The target is Large polyvalent protein associated domain-containing protein, from unclassified Halobacteriovorax.

Target sequence: MKKSFTFASHNKAPERNIDSIKFEVKKYITRERKKKLPEGTDYWDFDCKIGADESVSEKIDLKEIGKNIDNLFTEGHSGFYLEILAKAAYKSNVKETTKKK

Starting antibody Fv, with VH and VL each numbered sequentially: VH: EVQLQESGPSLVKPSQTLSLTCSVTGDPVESRIWSWIRKFPGNKLEYMGYIDGEGGTVYHPSLKSRISITRDTSKNQHYLQLSSVTTEDTATYYCANYGGLYWGEGTLVTVSA VL: DIVLTQSPATLSVTPGDSVSLSCRASQSIDKYLHWYQQKSHESPRLLIKYASTRISGIPSRFSGSGSGTDFTLSINSVETEDFGMYFCQQGLQPIKTFGGGTKLEIK

The two are predicted to dock like this:
Amino acid sequence: MKKSFTFASHNKAPERNIDSIKFEVKKYITRERKKKLPEGTDYWDFDCKIGADESVSEKIDLKEIGKNIDNLFTEGHSGFYLEILAKAAYKSNVKETTKKK
Amino acid sequence: EVQLQESGPSLVKPSQTLSLTCSVTGDPVESRIWSWIRKFPGNKLEYMGYIDGEGGTVYHPSLKSRISITRDTSKNQHYLQLSSVTTEDTATYYCANYGGLYWGEGTLVTVSA
Amino acid sequence: DIVLTQSPATLSVTPGDSVSLSCRASQSIDKYLHWYQQKSHESPRLLIKYASTRISGIPSRFSGSGSGTDFTLSINSVETEDFGMYFCQQGLQPIKTFGGGTKLEIK
Repeated sequence: MKKSFTFASHNKAPERNIDSIKFEVKKYITRERKKKLPEGTDYWDFDCKIGADESVSEKIDLKEIGKNIDNLFTEGHSGFYLEILAKAAYKSNVKETTKKK
Repeated sequence: EVQLQESGPSLVKPSQTLSLTCSVTGDPVESRIWSWIRKFPGNKLEYMGYIDGEGGTVYHPSLKSRISITRDTSKNQHYLQLSSVTTEDTATYYCANYGGLYWGEGTLVTVSA
Repeated sequence: DIVLTQSPATLSVTPGDSVSLSCRASQSIDKYLHWYQQKSHESPRLLIKYASTRISGIPSRFSGSGSGTDFTLSINSVETEDFGMYFCQQGLQPIKTFGGGTKLEIK
């Protein structure tokens, strides 16, 4: 997902539009997690960026998306850019530390 | 840092149009959602309306026939116009961002003959 | 129209007391309630968003709770700078409404 959102809505308060946006993001992540994993990978991880627009977007953790959306709204921005890119990942770091000794 | 400042007349006669300016510094006026709020004598607050980043407006139903919120992106300002004022429109007028984090200092407008 | 009823209208306390301010909505507004403080000759200051989320820089003695129709702002151990007006505001509808306010004053 690479998408720009606006907070304003003709039909509802911007605060309610934020909840609709958060729901859309959650649905996207859920759908991506259900996709078949490539062989040799353990789970779907995500690279995320957020900012007032794409040119000032910065990396964030997936779990911080909601907080960052709320902060952008409270700061008064009219919208924001959100990037969520799925990547296949694995737990090799845990296995490496426990097996080498 | 975003800063807001209201300006305009402090005294308006009944039946005239009240016109106020909100000057925005720190961000383009079109990058945020801006609101007008007024505080009546007796500490009652009324949310008058807002203008969004695309220039769309939403107004309080009781004011819809008399209110106009506009902006000028070249001056980085947004404006409140309230027509056909009465003494009941006497209030301190604030501009603020929609989320309520940034407020102007407020300006007292008295409607008197 | 969503009407917000704040009680009490005035609350007289001594610094160090703990207090609770009530805001009741005429219909469910879920979590979409915000709290403001306004001291004499100042602009409103946002304290709490979405019923319980404290704004950055607001002292931890301020907390909010509730959902639906009944909401509470709590101030644990009131300080002298806390005296002033407190307003709740609903954020459910595009046009916001405010409660009538609670005045917190020194006893």

Every structure and binding outcome here is a computational prediction, not a measurement.

Problem 1. Is VL G91D predicted to sacrifice binding strength?

Solution. Yes, predicted strength falls, and the starting design stays. VL G91, in CDR-L3, grazes target A13 and E15. The variant has no reliable pose, but a larger, negative side chain may be crowded here or repelled by target E15.

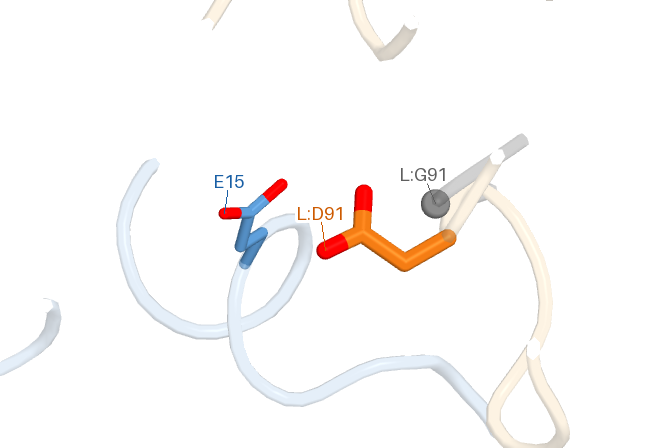
VL G91D beside target E15, with the old side chain gray, the new one orange and the target's residues blue. Each close-up shows one of several predicted models, with close polar atoms joined by dashes; the description keeps to bonds found in a majority of the models.

Problem 2. Tag the prediction for VH R32H + VL Y32Q as better, worse or a tie.

Solution. Worse, so neither mutation is kept. VH R32 hydrogen-bonds to the backbone of target E75 and rests against G76 and H77. VL Y32 lies across target E15, R16 and D19, hydrogen-bonding to D19. The variant cannot be placed with confidence, and the blame cannot be divided.

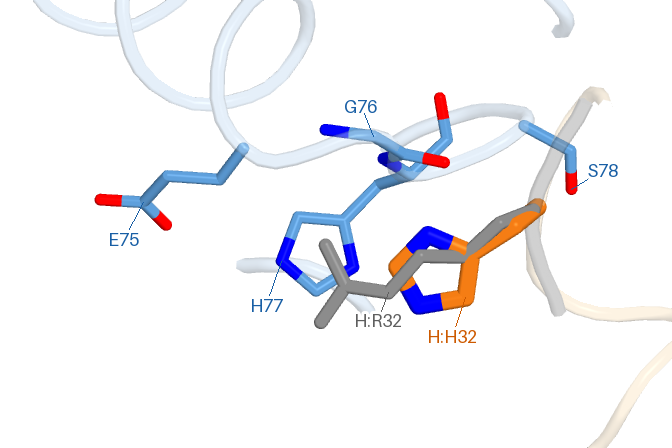
VH R32H with target E75, G76, H77 and S78.

Problem 3. Is VH S31P + VH Y98F + VL K49N + VL Y50S predicted to improve on the best design so far?

Solution. No, it is a step backward and is dropped. VH S31 hydrogen-bonds with target S78, VH Y98 leans on target P14 and F73, VL K49 hydrogen-bonds to target T74, and VL Y50 meets target E15. With no dependable model of the variant, it is unclear which change hurts.

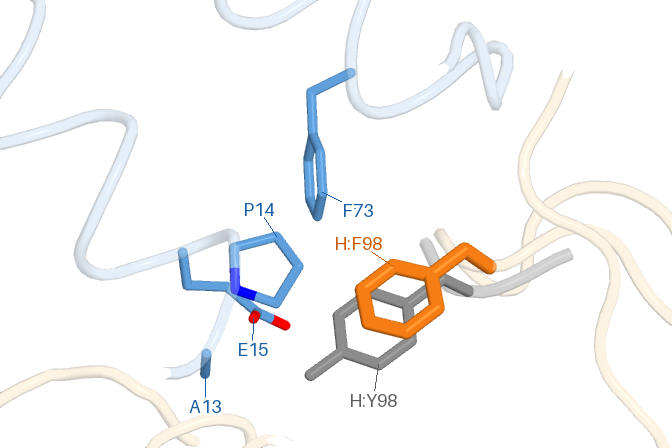
VH Y98F with target A13, P14, E15 and F73.

Problem 4. After VH S31R + VL P94Q, is the antibody expected to bind worse than the best design so far?

Solution. No, it is expected to bind better, and both mutations carry forward. VH R31, in CDR-H1, keeps the backbone hydrogen bonds with target S78 and adds a salt bridge to D53. VL P94 rests on target K12 and A13, whereas glutamine stays against K12 and hydrogen-bonds to the S9 backbone. VH R32 also gains a salt bridge with target E75. Either longer side chain may help by reaching a new polar partner.

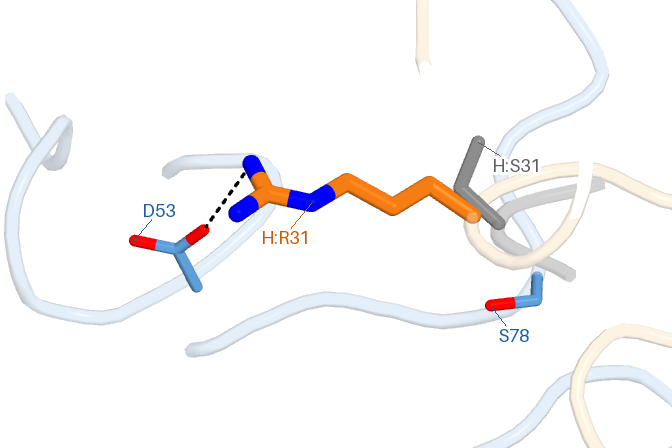
VH S31R with target D53 and S78.

Problem 5. Report the expected binding outcome of VH V58A + VL K96G relative to the best design so far.

Solution. Likely comparable, and the pair is not kept. VH position 58 makes no lasting contact either way. Glycine removes the salt bridge from VL K96 to target E15, while VH Y98 settles against E15 and VL Q94 stops leaning on target K12. That bridge appears dispensable.

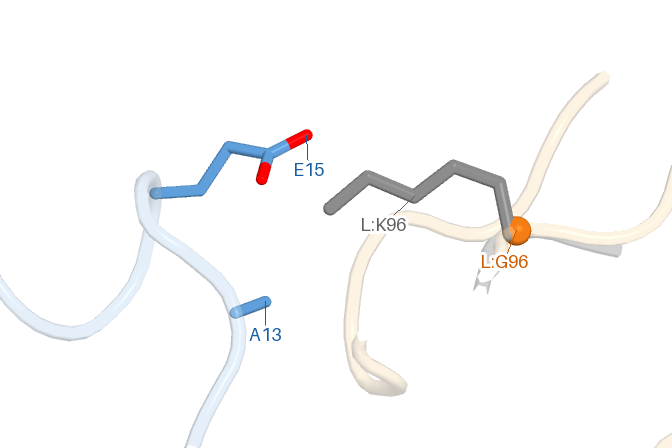
VL K96G with target A13 and E15.

Problem 6. Does VH D52S + VL Y32M sacrifice modelled binding strength?

Solution. No, modelled strength is preserved, though the pair is not adopted. VH S52 only brushes target A8, where aspartate packs. VL M32 keeps target E15 but gives up R16 and D19. The salt bridge from VL K31 to target D19 and the contact of VL Y50 with target E15 also go. New contacts, from VL K49 to target N71 and VL Q94 to target A13, may compensate.

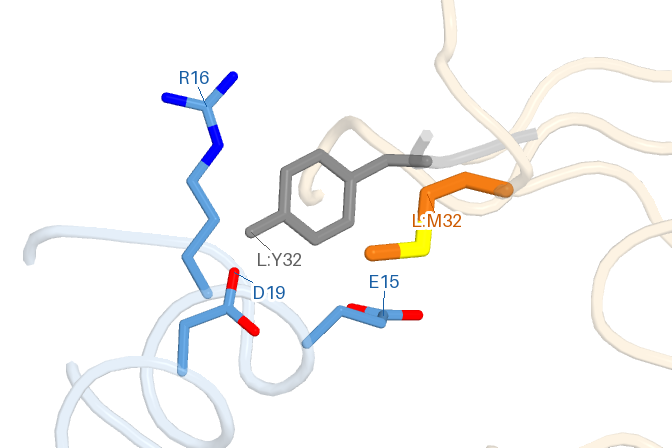
VL Y32M with target E15, R16 and D19.

Problem 7. Which predicted tag fits VH N97E + VL Y50A: better, worse or tie?

Solution. Worse by a wide margin, so both are discarded. VH N97, in CDR-H3, hydrogen-bonds to the backbone of target T74 and E75, and VL Y50 lies against target E15. No trustworthy pose emerges. Glutamate cannot donate hydrogen bonds as asparagine does and may repel target E75, but losing the tyrosine ring could also matter.

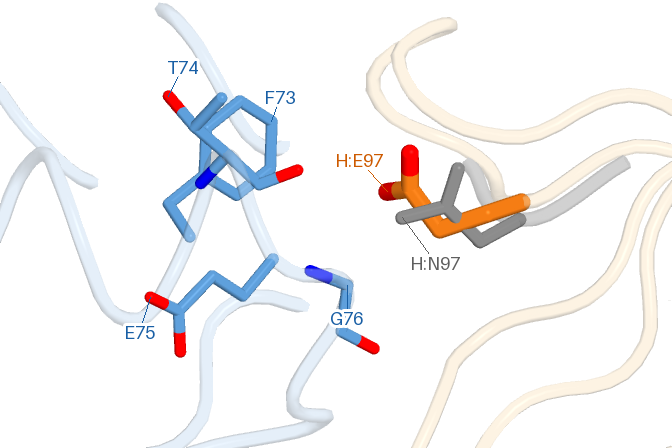
VH N97E with target F73, T74, E75 and G76.

Problem 8. Would you expect VL L92V to be an improvement on the best design so far?

Solution. No, the two are predicted to be roughly equal, and leucine stays. Both side chains sit against target R16, suggesting that this contact does not need leucine's extra length.

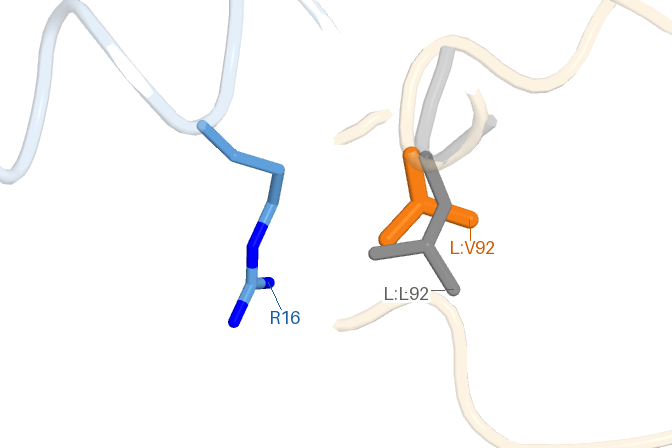
VL L92V with target R16.

Problem 9. Is the antibody a worse predicted binder after VL I55L + VL L92Q?

Solution. No, predicted binding is about the same, and neither is retained. VL position 55 skims target T74 with either residue. VL Q92 exchanges packing against target R16 for a hydrogen bond to it, apparently an even trade.

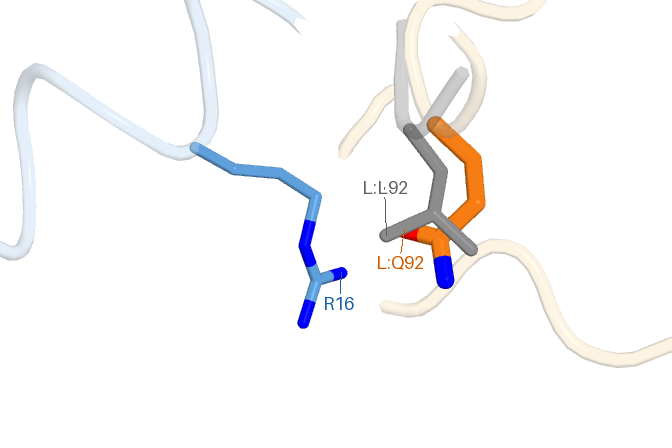
VL L92Q with target R16.

Problem 10. Give the expected binding outcome of VH R32Y against the best design so far.

Solution. Likely comparable, so arginine remains. Tyrosine lies against target E75, G76 and H77 without arginine's salt bridge and backbone hydrogen bond to E75. VH Y102 also loses its hydrogen bond to target E75. Covering this loop seems enough, even without a positive charge.

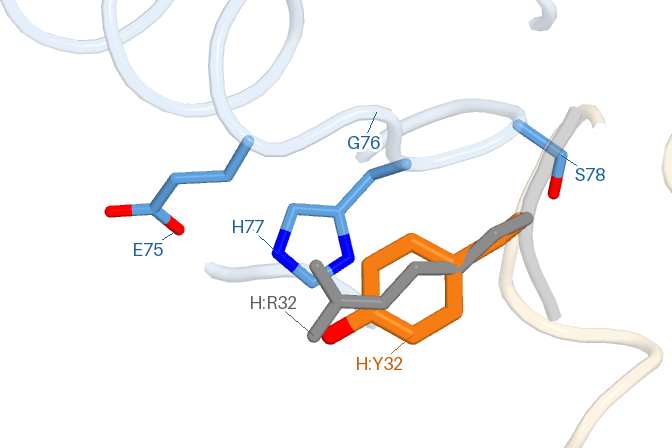
VH R32Y with target E75, G76, H77 and S78.

Problem 11. Does VH G99Y + VL K49Q + VL I55N + VL G91Y sacrifice computed binding strength?

Solution. Yes, computed strength drops sharply, and the set is rejected. VH G99 lies at the fringe of target F73 and T74, and VL G91 at that of target A13 and E15. VL K49 touches target T74, as does VL I55 faintly. The variant has no convincing pose. Tyrosines may overfill the spaces beside the glycines, though no mutation is isolated.

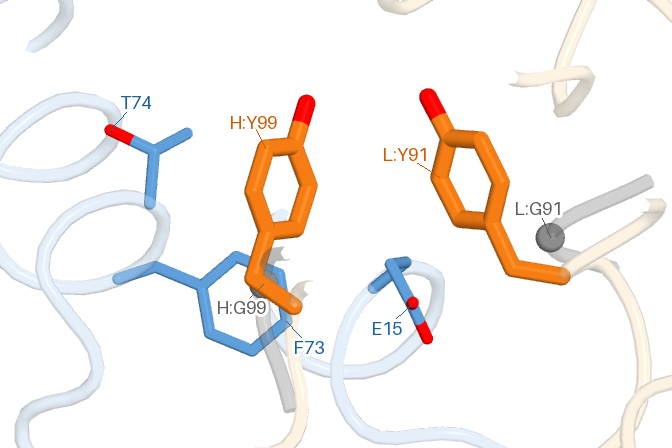
VH G99Y + VL G91Y with target E15, F73 and T74.

Problem 12. Tag the predicted result of VL G91A as better, worse or a tie.

Solution. Better, and alanine carries forward. Glycine grazes target A13 and E15, and alanine just grazes E15, so direct contacts explain little. Elsewhere, VL K49 gains a hydrogen bond to target N71 and VL Q94 meets target A13, while VL Y32 leaves target R16. A methyl group may steady CDR-L3 in a space unsuited to aspartate or tyrosine.

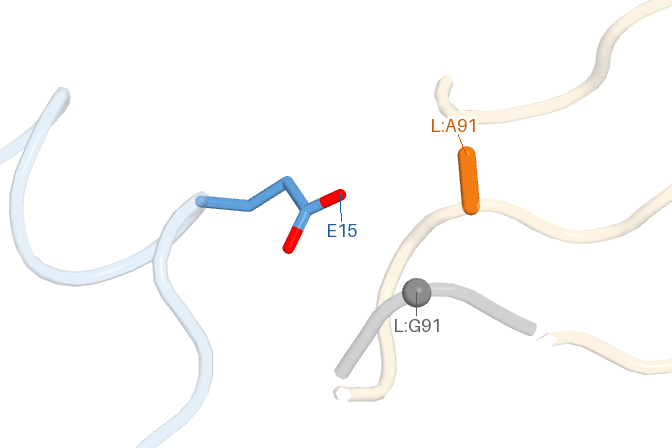
VL G91A with target E15.

Problem 13. Is VH Y98R predicted to be an improvement on the best design so far?

Solution. Yes, an improvement, and it is kept. Arginine preserves tyrosine's packing against target P14 and F73 and adds a salt bridge to E15. VH Y50 gains contact with target P14, while target E75 loses its salt bridge to VH R32 and its backbone hydrogen bond to VH N97. A long carbon stem with a positive tip probably suits this nonpolar patch beside an acid.

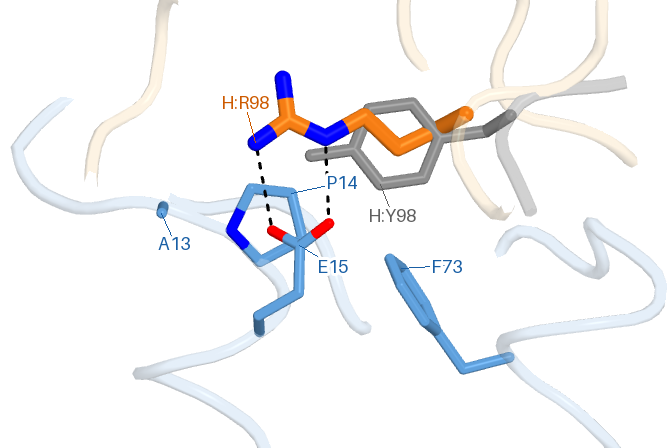
VH Y98R with target A13, P14, E15 and F73.

Problem 14. Is modelled binding worse after VH D27S + VH G56I than in the best design so far?

Solution. No, it is modelled as about the same, and the pair is left out. Serine loses the faint touch of VH D27 on target H77, VH position 56 has no persistent contact either way, and VH Y50 slips off target P14. These contacts appear to matter little.

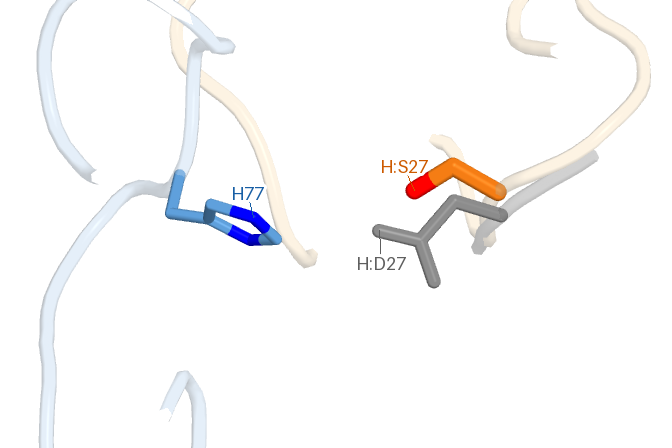
VH D27S with target H77.

Problem 15. Report the expected binding outcome of VH P28S + VH G99S + VL L92D + VL K96S relative to the best design so far.

Solution. Likely much improved, and all are kept. Where glycine hardly reaches, VH S99 nestles against target F73 and T74 and hydrogen-bonds to the T74 backbone. VL D92 replaces leucine's packing against target R16 with a salt bridge. VL S96 gives up the bridge to target E15, and VH position 28 still has no stable contact. VH R32 shifts its hydrogen bond from the target E75 backbone to H77, and VH I33 and N97 lose contacts with target G76. VH S99 and VL D92 are plausible contributors, but neither is tested alone.

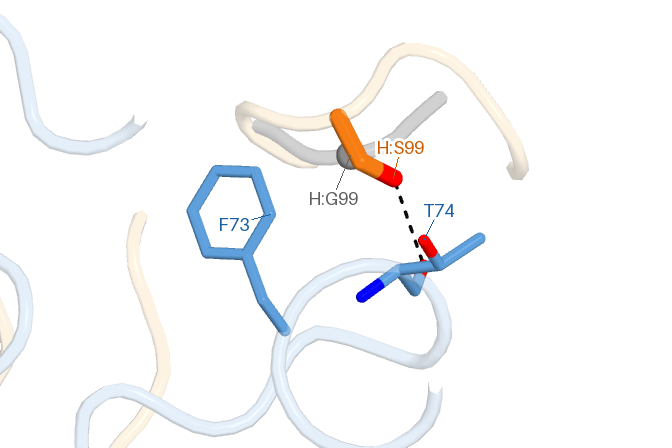
VH G99S with target F73 and T74.

The overall best design, predicted to be far better than the start, carries VH P28S + S31R + Y98R + G99S and VL G91A + L92D + P94Q + K96S.

Final sequence: VH: EVQLQESGPSLVKPSQTLSLTCSVTGDSVERRIWSWIRKFPGNKLEYMGYIDGEGGTVYHPSLKSRISITRDTSKNQHYLQLSSVTTEDTATYYCANRSGLYWGEGTLVTVSA VL: DIVLTQSPATLSVTPGDSVSLSCRASQSIDKYLHWYQQKSHESPRLLIKYASTRISGIPSRFSGSGSGTDFTLSINSVETEDFGMYFCQQADQQISTFGGGTKLEIK

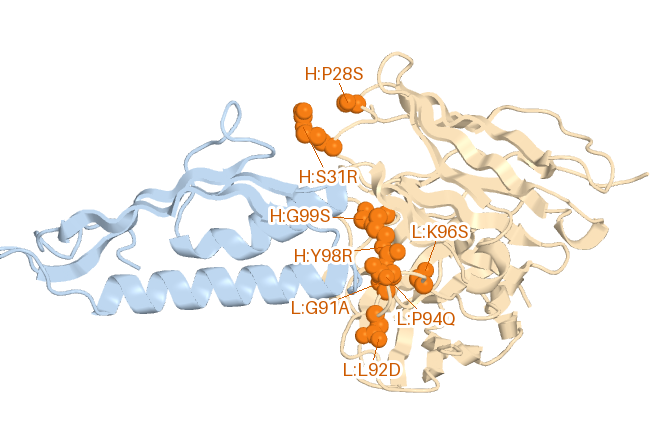
The whole final complex, with the target pale blue, the binder pale orange and side chains that differ from the start as orange spheres.

The predictions favor a binder that engages both the target's F73 to S78 stretch and its A8 to D19 stretch. CDR-H3 links them, with asparagine at VH 97 and a small serine at VH 99 hydrogen-bonding to the target T74 backbone, and arginine at VH 98 covering target P14 and F73 while pairing with E15. Alanine at VL 91 and arginine at VH 98 have the clearest support, since each helps alone.

With less certain individual credit, the predictions favor arginine at VH 31 facing target D53, aspartate at VL 92 facing target R16, and glutamine at VL 94 bonding to the backbone of the target's S9 to K12 loop. VH 32 accepts arginine or tyrosine against target G76 and H77. VL K31 and Y32 engage target D19, though those contacts seem replaceable, and VL 96 needs no lysine.

The predictions argue against aspartate at VL 91. On the weaker evidence of combined mutations, they also discourage glutamate at VH 97, bulky rings at VH 99 or VL 91, and replacing several established contact residues with shorter ones at once.